# Swapping side chains on a minibinder for a TfoX N-terminal domain-containing protein

The target is a bacterial TfoX N-terminal domain-containing protein.

Target sequence: MAEPYLERLVTMVGGARPKTSRGVRLQCRHFFSGAALYANGTICASLTPVGFAVKLSQESRAALLRDGRGKPLRYFEGGPIKKEYVLLSAAVLAEPAAVRAFLRESIRYATSGRQTRPTRR

Starting binder sequence: MSFYEKAREMLVKILKGELSFEKVVYQFAKENGVSIDELLKAMKKILREVKNELKAGKFPKEVREKIKENMRDVVDYLEDDEFKEEFEDFFEEQ

Predicted structure:
């Protein structure tokens, strides 16, 4: 059976940027039952049965949670909330320009420095 | 079998692609009376063991790449930067 998540994610990433000028290496790979985007070997977004999730700054995630475009991410029942991520709504996923903007923001977040300060997951 | 031995058996099957991580982890923790956090900590230790066994040539050649690919998924899921650093060179080999 085809792997629809990987093909979808490759298409979404292709629309965002084929390659960055700062030497960021982007790669889509299988990730459990779906797919994930890696920037310089660091996962920054995923498309899985639970939906489209991206790593973003705390400020960006808080705004998305507040306005209802995002929710906390768990990959499986009983699992921990993945604090660096936000699970984006189906309405966001339906807007190609929004998808591209969140992917670019996520790539930037993942490659410019992740929060390793007082709270670890 | 002990909890650890059962967890190792389950994780090796996940790494070989015989079980789905997201479908079995919750039920396994529940059945063995451990928290998800306790299970995930055990899995870190098991992943180190499997990495060392792969480097020592213990698994059949035909499953090594599958195990390595699925190991990356679990390591990335755990989101422990210090732990991930232990595997970066290993994942980049070959």
């Amino acid at each position: 059976m085809a792997e629809p998540y990987l093909e979808r994610l490759v298409t979404m990433v292709g629309g965002a940027r084929p390659k960055t000028s700062r030497g960021v290496r982007l790669q889509c790979r299988h990730f459990f039952s779906g797919a994930a985007l890696y920037a310089n070997g660091t996962i920054c977004a995923s498309l899985t049965p639970v939906g489209f999730a991206v790593k973003l700054s705390q400020e960006s995630r808080a705004a998305l949670l507040r306005d209802g475009r995002g929710k906390p991410l768990r990959y499986f029942e009983g699992g921990p909330i993945k604090k660096e991520y936000v699970l984006l709504s189906a309405a966001v996923l339906a807007e190609p320009a929004a998808v591209r903007a969140f992917l670019r923001e996520s790539i930037r977040y993942a490659t410019s420095g992740r929060q390793t300060r007082p709270t670890r997951r | 079998m002990s909890f650890y031995e059962k967890a190792r058996e389950m994780l090796v099957k996940i790494l070989k692609g015989e079980l789905s991580f997201e479908k079995v982890v919750y039920q396994f923790a529940k059945e063995n009376g451990v928290s998800i956090d306790e299970l995930l900590k055990a899995m870190k230790k098991i992943l180190r063991e499997v990495k060392n066994e792969l480097k020592a040539g213990k698994f059949p050649k035909e499953v090594r790449e599958k195990i390595k690919e699925n190991m990356r998924d679990v390591v990335d899921y755990l989101e422990d930067d210090e732990f991930k650093e232990e595997f970066e060179d290993f994942f980049e080999e070959q």

All structures and binding outcomes here come from computed models of the complex, not from measurements.

## Trial 1: Glu79Gly

Glu79Gly, in the binder's loop after helix 4, ranks lower than the starting design, which remains the incumbent. Glu79 forms a salt bridge with target Lys82, whereas glycine offers only a backbone hydrogen bond, and the binder shifts position. Losing negative charge near that lysine, or loosening the loop, may be responsible.

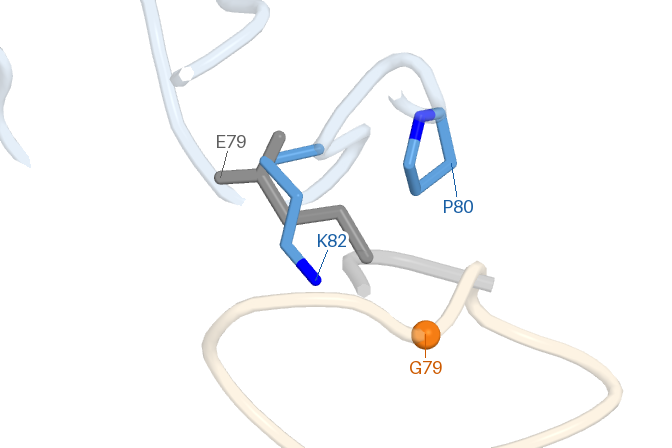
Glu79Gly near target Pro80 and Lys82, with the old binder laid onto the new pose (old side chain gray, new orange, target residues blue). Here and below, any dashes link polar atoms that lie close in one sampled model; the description keeps to bonds found in a majority of the models.

## Trial 2: Ile36Val

With Ile36Val in helix 3, the modelled interface improves, and the swap is kept. Isoleucine rests against target Phe76, while the shorter valine only grazes target Gly78. Binder Tyr26 now reaches target Phe76 and Gly79, so removing a little bulk may let the neighbors settle differently.

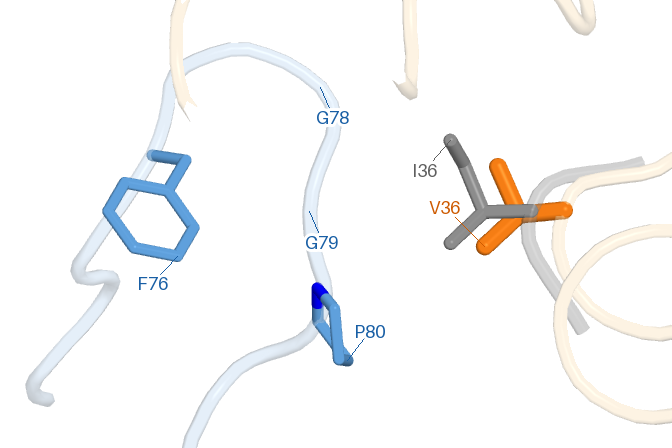
Ile36Val beside target Phe76, Gly78, Gly79 and Pro80.

## Trial 3: Tyr77His and Glu79Asp

Tyr77His in helix 4, paired with Glu79Asp, is strongly disfavored by the calculation. In the incumbent, Tyr77 nestles among target Phe32, Tyr75, Phe76 and Lys82, and Glu79 touches that same lysine. The variant cannot be placed reliably. A smaller, more polar ring may suit this aromatic patch poorly, though neither swap is tested alone.

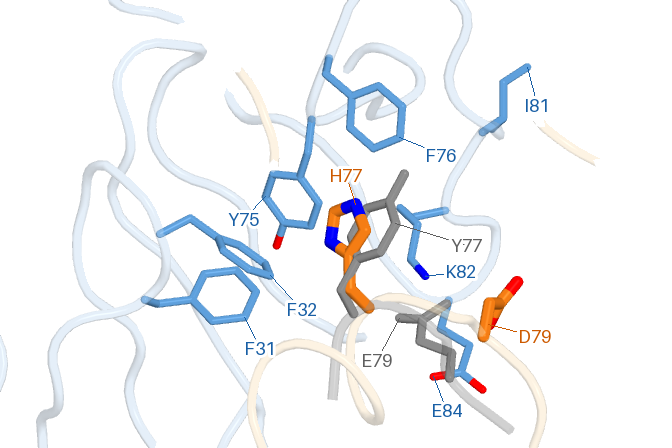
Tyr77His and Glu79Asp with target Phe32, Tyr75, Phe76 and Lys82.

## Trial 4: Glu79Arg

The loop swap Glu79Arg ranks far lower than the incumbent. Glutamate lies against target Lys82, but with arginine no convincing complex emerges. Repulsion between positive side chains is a plausible cause.

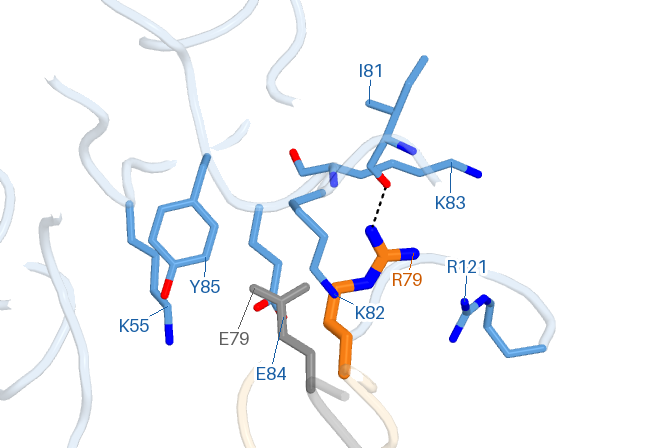
Glu79Arg with target Lys55, Lys82, Lys83 and Glu84.

## Trial 5: Glu79Lys and Asp81Glu

When Glu79Lys comes with Asp81Glu in helix 5, the modelled interface deteriorates sharply. Beforehand, Glu79 contacts target Lys82 and Asp81 just brushes target Thr116. Afterward, the binder's placement is uncertain. The resemblance to trial 4 points toward the charge reversal, without clearing Asp81Glu.

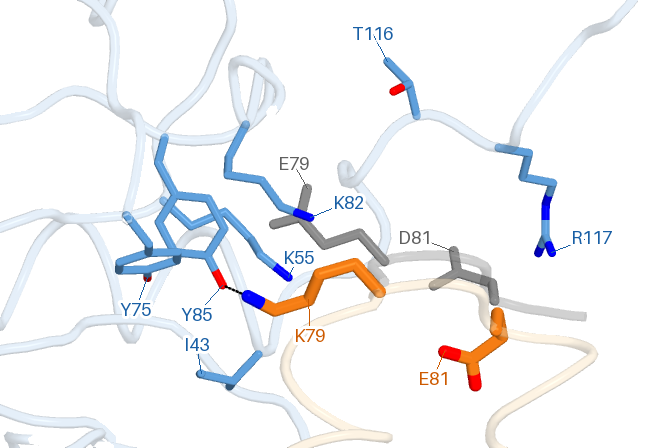
Glu79Lys and Asp81Glu with target Lys55, Lys82, Thr116 and Arg117.

## Trial 6: Asp73Ser and Asp76Ser

Asp73Ser and Asp76Ser, both in helix 4, are strongly favored by the calculation and join Val36 in the incumbent. Ser73 stays against target Phe31 and Phe32 but gives up a hydrogen bond to the latter's backbone. Ser76 keeps touching target Ile43 while losing the packing and hydrogen bond with target Tyr38. Elsewhere, binder Glu22 regains a hydrogen bond to the backbone of target Ser33.

Stripping water from a carboxylate is costly, so removing charge from this largely nonpolar surface may outweigh the lost bonds. The credit belongs to the pair.

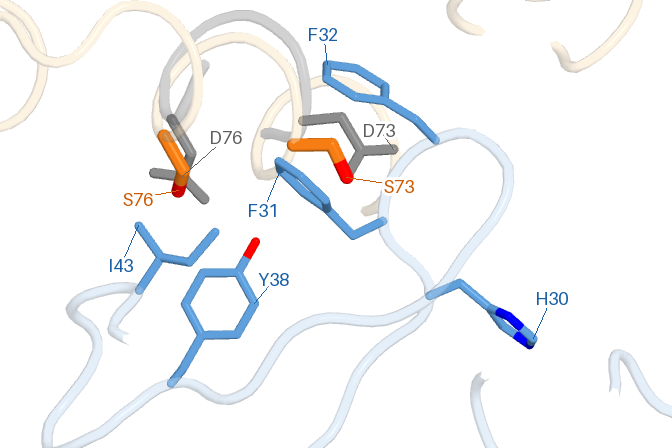
Asp73Ser and Asp76Ser with target Phe31, Phe32, Tyr38 and Ile43.

## Trial 7: Val74Ile and Glu85Pro

Val74Ile in helix 4 and Glu85Pro in helix 5 leave the ranking essentially unchanged and are not kept. Either side chain at binder position 74 only skims target Phe32, and position 85 has no stable contact. Both seem peripheral here.

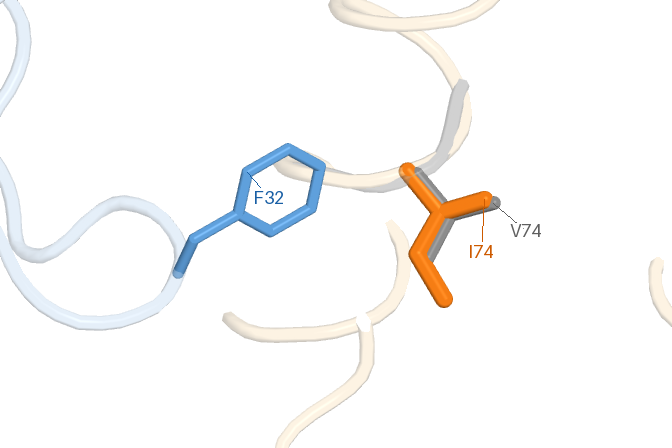
Val74Ile next to target Phe32.

## Trial 8: Glu79Asp and Glu82Phe

Combining Glu79Asp with Glu82Phe in helix 5 ranks about level, so the incumbent stays. Asp79 loses glutamate's contacts with target Lys82 and Tyr85, salt bridge included, while binder position 82 has no lasting contact either way. The bridge itself thus looks dispensable, perhaps because negative charge remains nearby or because binder Leu78 gains a backbone hydrogen bond to that lysine. This also shifts suspicion in trial 3 toward Tyr77His.

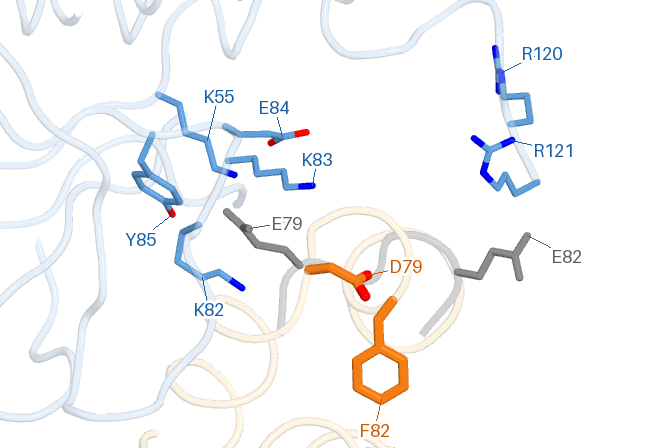
Glu79Asp and Glu82Phe with target Lys82, Glu84 and Tyr85.

## Trial 9: Glu22Thr, Leu40Asp and Leu78Lys

The calculation disfavors Glu22Thr, Leu40Asp and Leu78Lys, in helices 2, 3 and 4 respectively. Thr22 leans on target Phe32 and Phe76 but lacks glutamate's hydrogen bonds to target Ser33. Asp40 loses leucine's contact with target Pro80, and binder position 78 remains marginal. Either loss could matter, and the swaps cannot be separated.

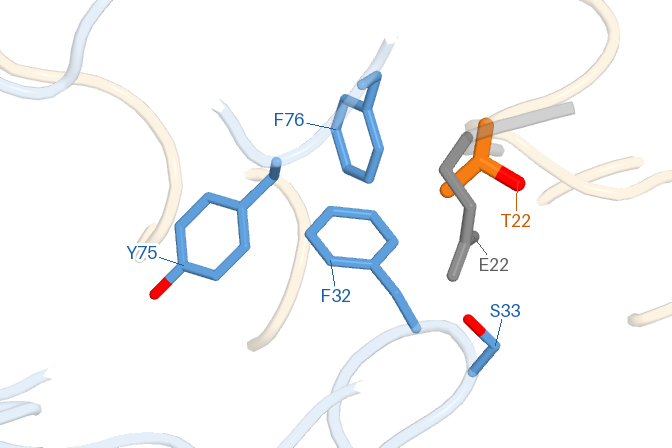
Glu22Thr with target Phe32, Ser33, Tyr75 and Phe76.

## Trial 10: Lys45Glu

Lys45Glu in helix 3 is neither favored nor disfavored, and is set aside. Neither residue engages the target consistently, which probably explains why this charge reversal is tolerated.

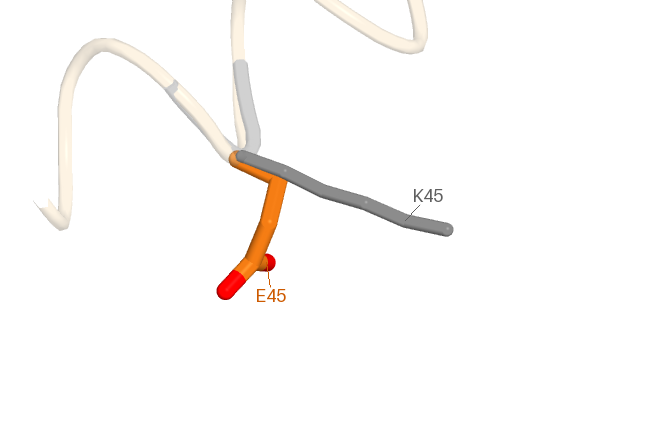
Lys45Glu, with no target residue near enough to draw.

## Trial 11: Asn52Lys, Ser73Ala and Tyr77Phe

The modelled interface holds steady with Asn52Lys in helix 3 plus Ser73Ala and Tyr77Phe in helix 4, and the incumbent stands. Binder position 52 makes no persistent contact. Ala73 still meets target Phe31 and Phe32, and Phe77 reproduces tyrosine's contacts with the aromatic patch, Pro80 and Lys82 of the target. The hydroxyls at binder positions 73 and 77 appear unnecessary.

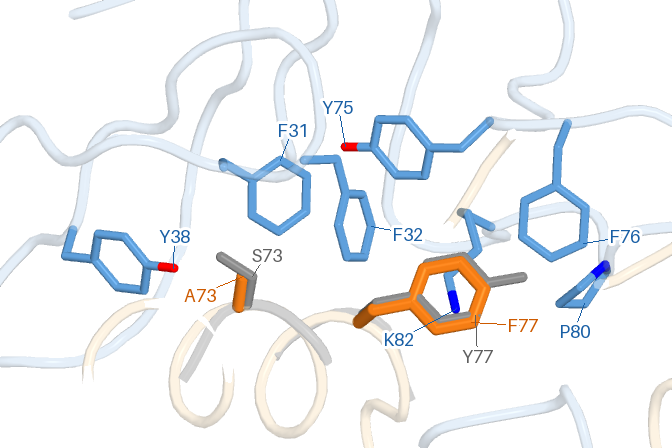
Tyr77Phe and Ser73Ala with target Phe31, Phe32, Tyr75 and Phe76.

## Trial 12: Arg72Pro and Tyr77Arg

Arg72Pro and Tyr77Arg, in helix 4, rank far lower. The incumbent's Arg72 lies along target Arg29 and Tyr38, and its Tyr77 occupies the aromatic patch. The variant yields no trustworthy arrangement. Proline could disrupt the helix, and arginine would bring charge where a ring fits, so either may be enough.

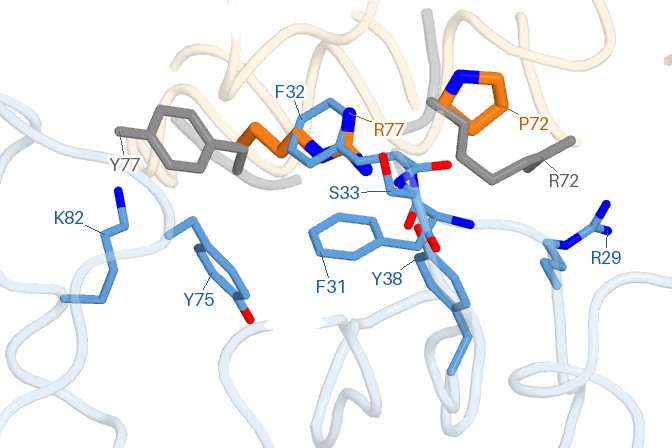
Tyr77Arg and Arg72Pro, laid onto the earlier design's pose, with target Arg29, Phe32, Tyr38 and Tyr75.

## Trial 13: Glu22Gln and Glu85Asn

With Glu22Gln in helix 2 and Glu85Asn in helix 5, the modelled interface deteriorates. Gln22 preserves the hydrogen bonds to target Ser33, bonds to the backbone of target Tyr75, and packs against target Phe32 instead of Phe76. Binder position 85 remains unengaged. These contacts do not explain the decline, though glutamate's charge may matter.

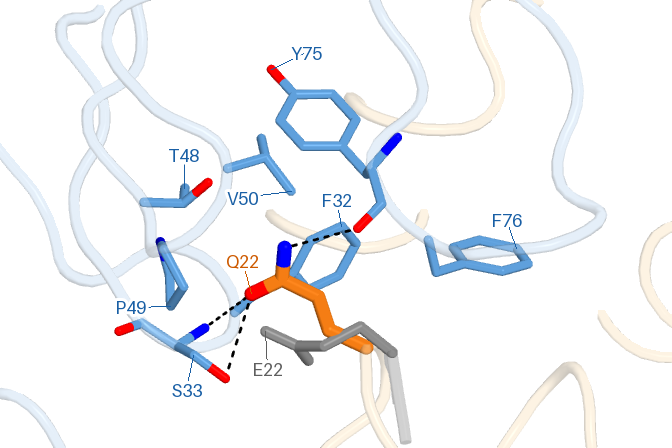
Glu22Gln with target Phe32, Ser33, Tyr75 and Phe76.

## Trial 14: Phe3Tyr and Lys84Glu

Phe3Tyr in helix 1 and Lys84Glu in helix 5 rank alongside the incumbent and are not adopted. Binder position 3 has no regular contact before or after. Replacing Lys84 removes a hydrogen bond to the backbone of target Gly41, but also a positive charge near target Arg114. The effects may cancel, or both may be small.

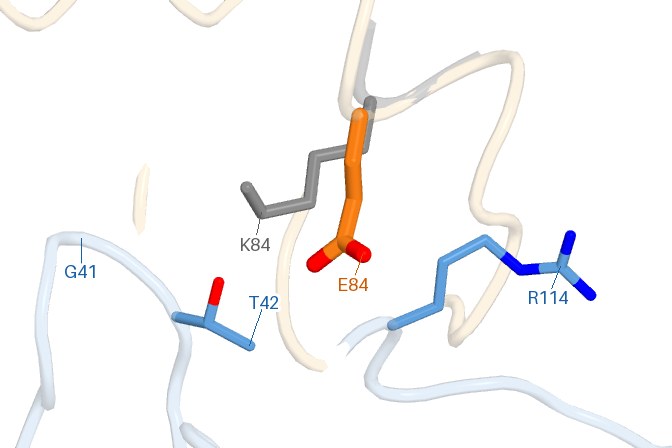
Lys84Glu with target Gly41, Thr42 and Arg114.

## Trial 15: Ser73Val

Ser73Val in helix 4 is disfavored by the calculation. Valine touches target Phe31 and Phe32 just as serine does, but binder Glu69 loses its contact with target Arg29. Since alanine is tolerated in trial 11, the likely difficulty is valine's branched bulk, which new polar contacts from binder Glu79 do not offset.

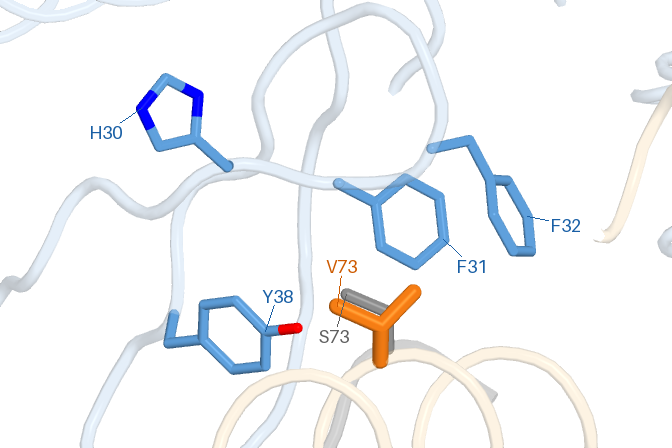
Ser73Val with target His30, Phe31, Phe32 and Tyr38.

## Trial 16: Val25Thr, Ser76Thr and Tyr77Phe

Val25Thr in helix 2, with Ser76Thr and Tyr77Phe in helix 4, ranks higher, and all three enter the incumbent. Thr25 keeps valine's contact with target Phe76, and Phe77 keeps all of tyrosine's partners. Thr76, with its extra methyl group, reaches target Phe31 as well as Ile43. That added packing is an appealing explanation, given the neutral result with Phe77 in trial 11, but no variant isolates it.

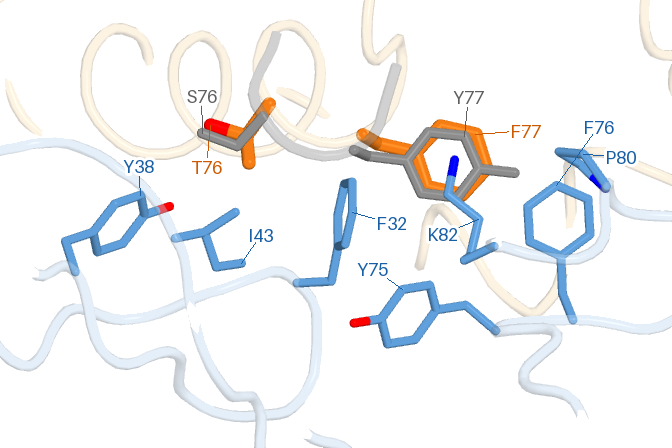
Tyr77Phe and Ser76Thr with target Phe32, Ile43, Tyr75 and Phe76.

## Trial 17: Glu22His and Lys84Arg

Glu22His in helix 2 and Lys84Arg in helix 5 make the modelled interface deteriorate markedly. His22 sits against target Phe32, Tyr75 and Phe76 without glutamate's hydrogen bonds to target Ser33, and Arg84 loses lysine's bond to target Gly41. Aromatic packing may be a poor substitute for the carboxylate, although both swaps could contribute.

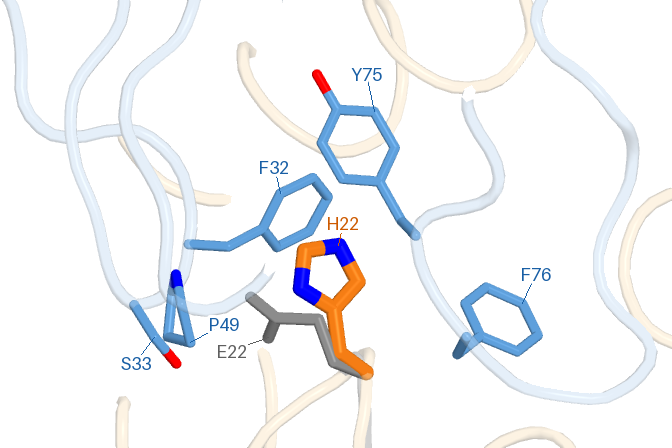
Glu22His with target Phe32, Ser33, Tyr75 and Phe76.

## Trial 18: Glu79His and Lys84Arg

The loop swap Glu79His, together with Lys84Arg, ranks lower. Histidine trades the salt bridge with target Lys82 for packing and a hydrogen bond with target Glu84, while binder Arg84 again misses target Gly41. The result fits a preference for an acidic loop residue, but Lys84Arg may share the blame.

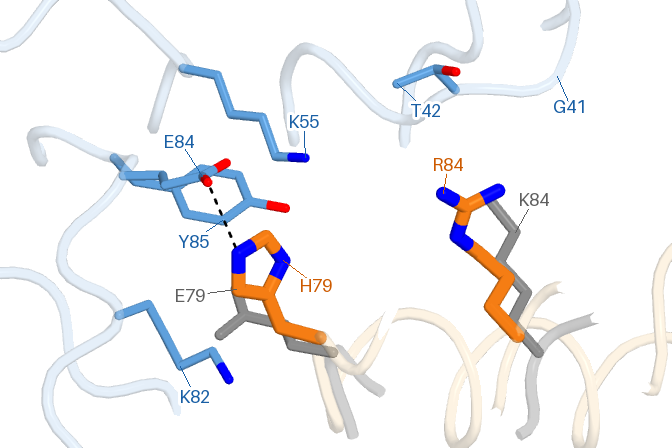
Glu79His and Lys84Arg with target Gly41, Lys82 and Glu84.

## The resulting design

The best design is the incumbent from trial 16, carrying Val25Thr, Ile36Val, Asp73Ser, Asp76Thr and Tyr77Phe relative to the start. It ranks far higher than the starting design, and its interface is predicted with confidence.

Final binder sequence: MSFYEKAREMLVKILKGELSFEKVTYQFAKENGVSVDELLKAMKKILREVKNELKAGKFPKEVREKIKENMRSVVTFLEDDEFKEEFEDFFEEQ

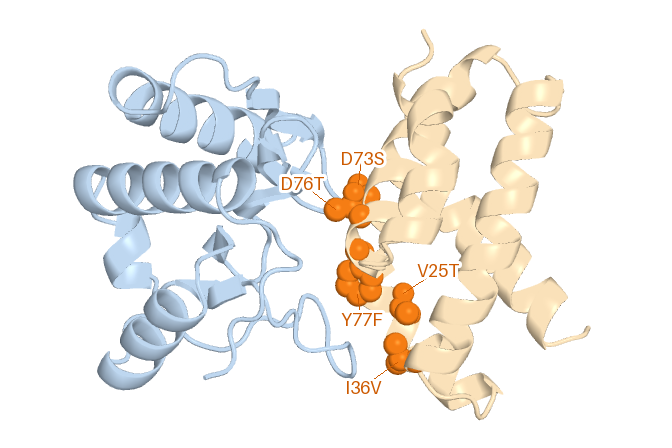
The whole final complex, with the target pale blue, the binder pale orange and side chains that differ from the start as orange spheres.

## What this target wants from a binder

The predictions favor an interface centered on binder helix 4. Position 77 suits phenylalanine or tyrosine, set among target Phe32, Tyr75, Phe76, Pro80 and Lys82. Small, uncharged residues do best nearby: serine or alanine at binder position 73, against target Phe31 and Phe32, and threonine or serine at 76, against target Ile43. Binder Phe21, Thr25 and Val36 add packing around target Phe76, with valine preferred to isoleucine at 36.

Around this core, the models favor binder Glu22, hydrogen-bonded to target Ser33, and an acidic residue at binder position 79, near target Lys82.

The predictions argue most directly against arginine or glycine at binder position 79 and valine at 73. Combined swaps also caution against lysine or histidine at 79, histidine or arginine at 77, proline at 72, paired aspartates at 73 and 76, and replacing Glu22.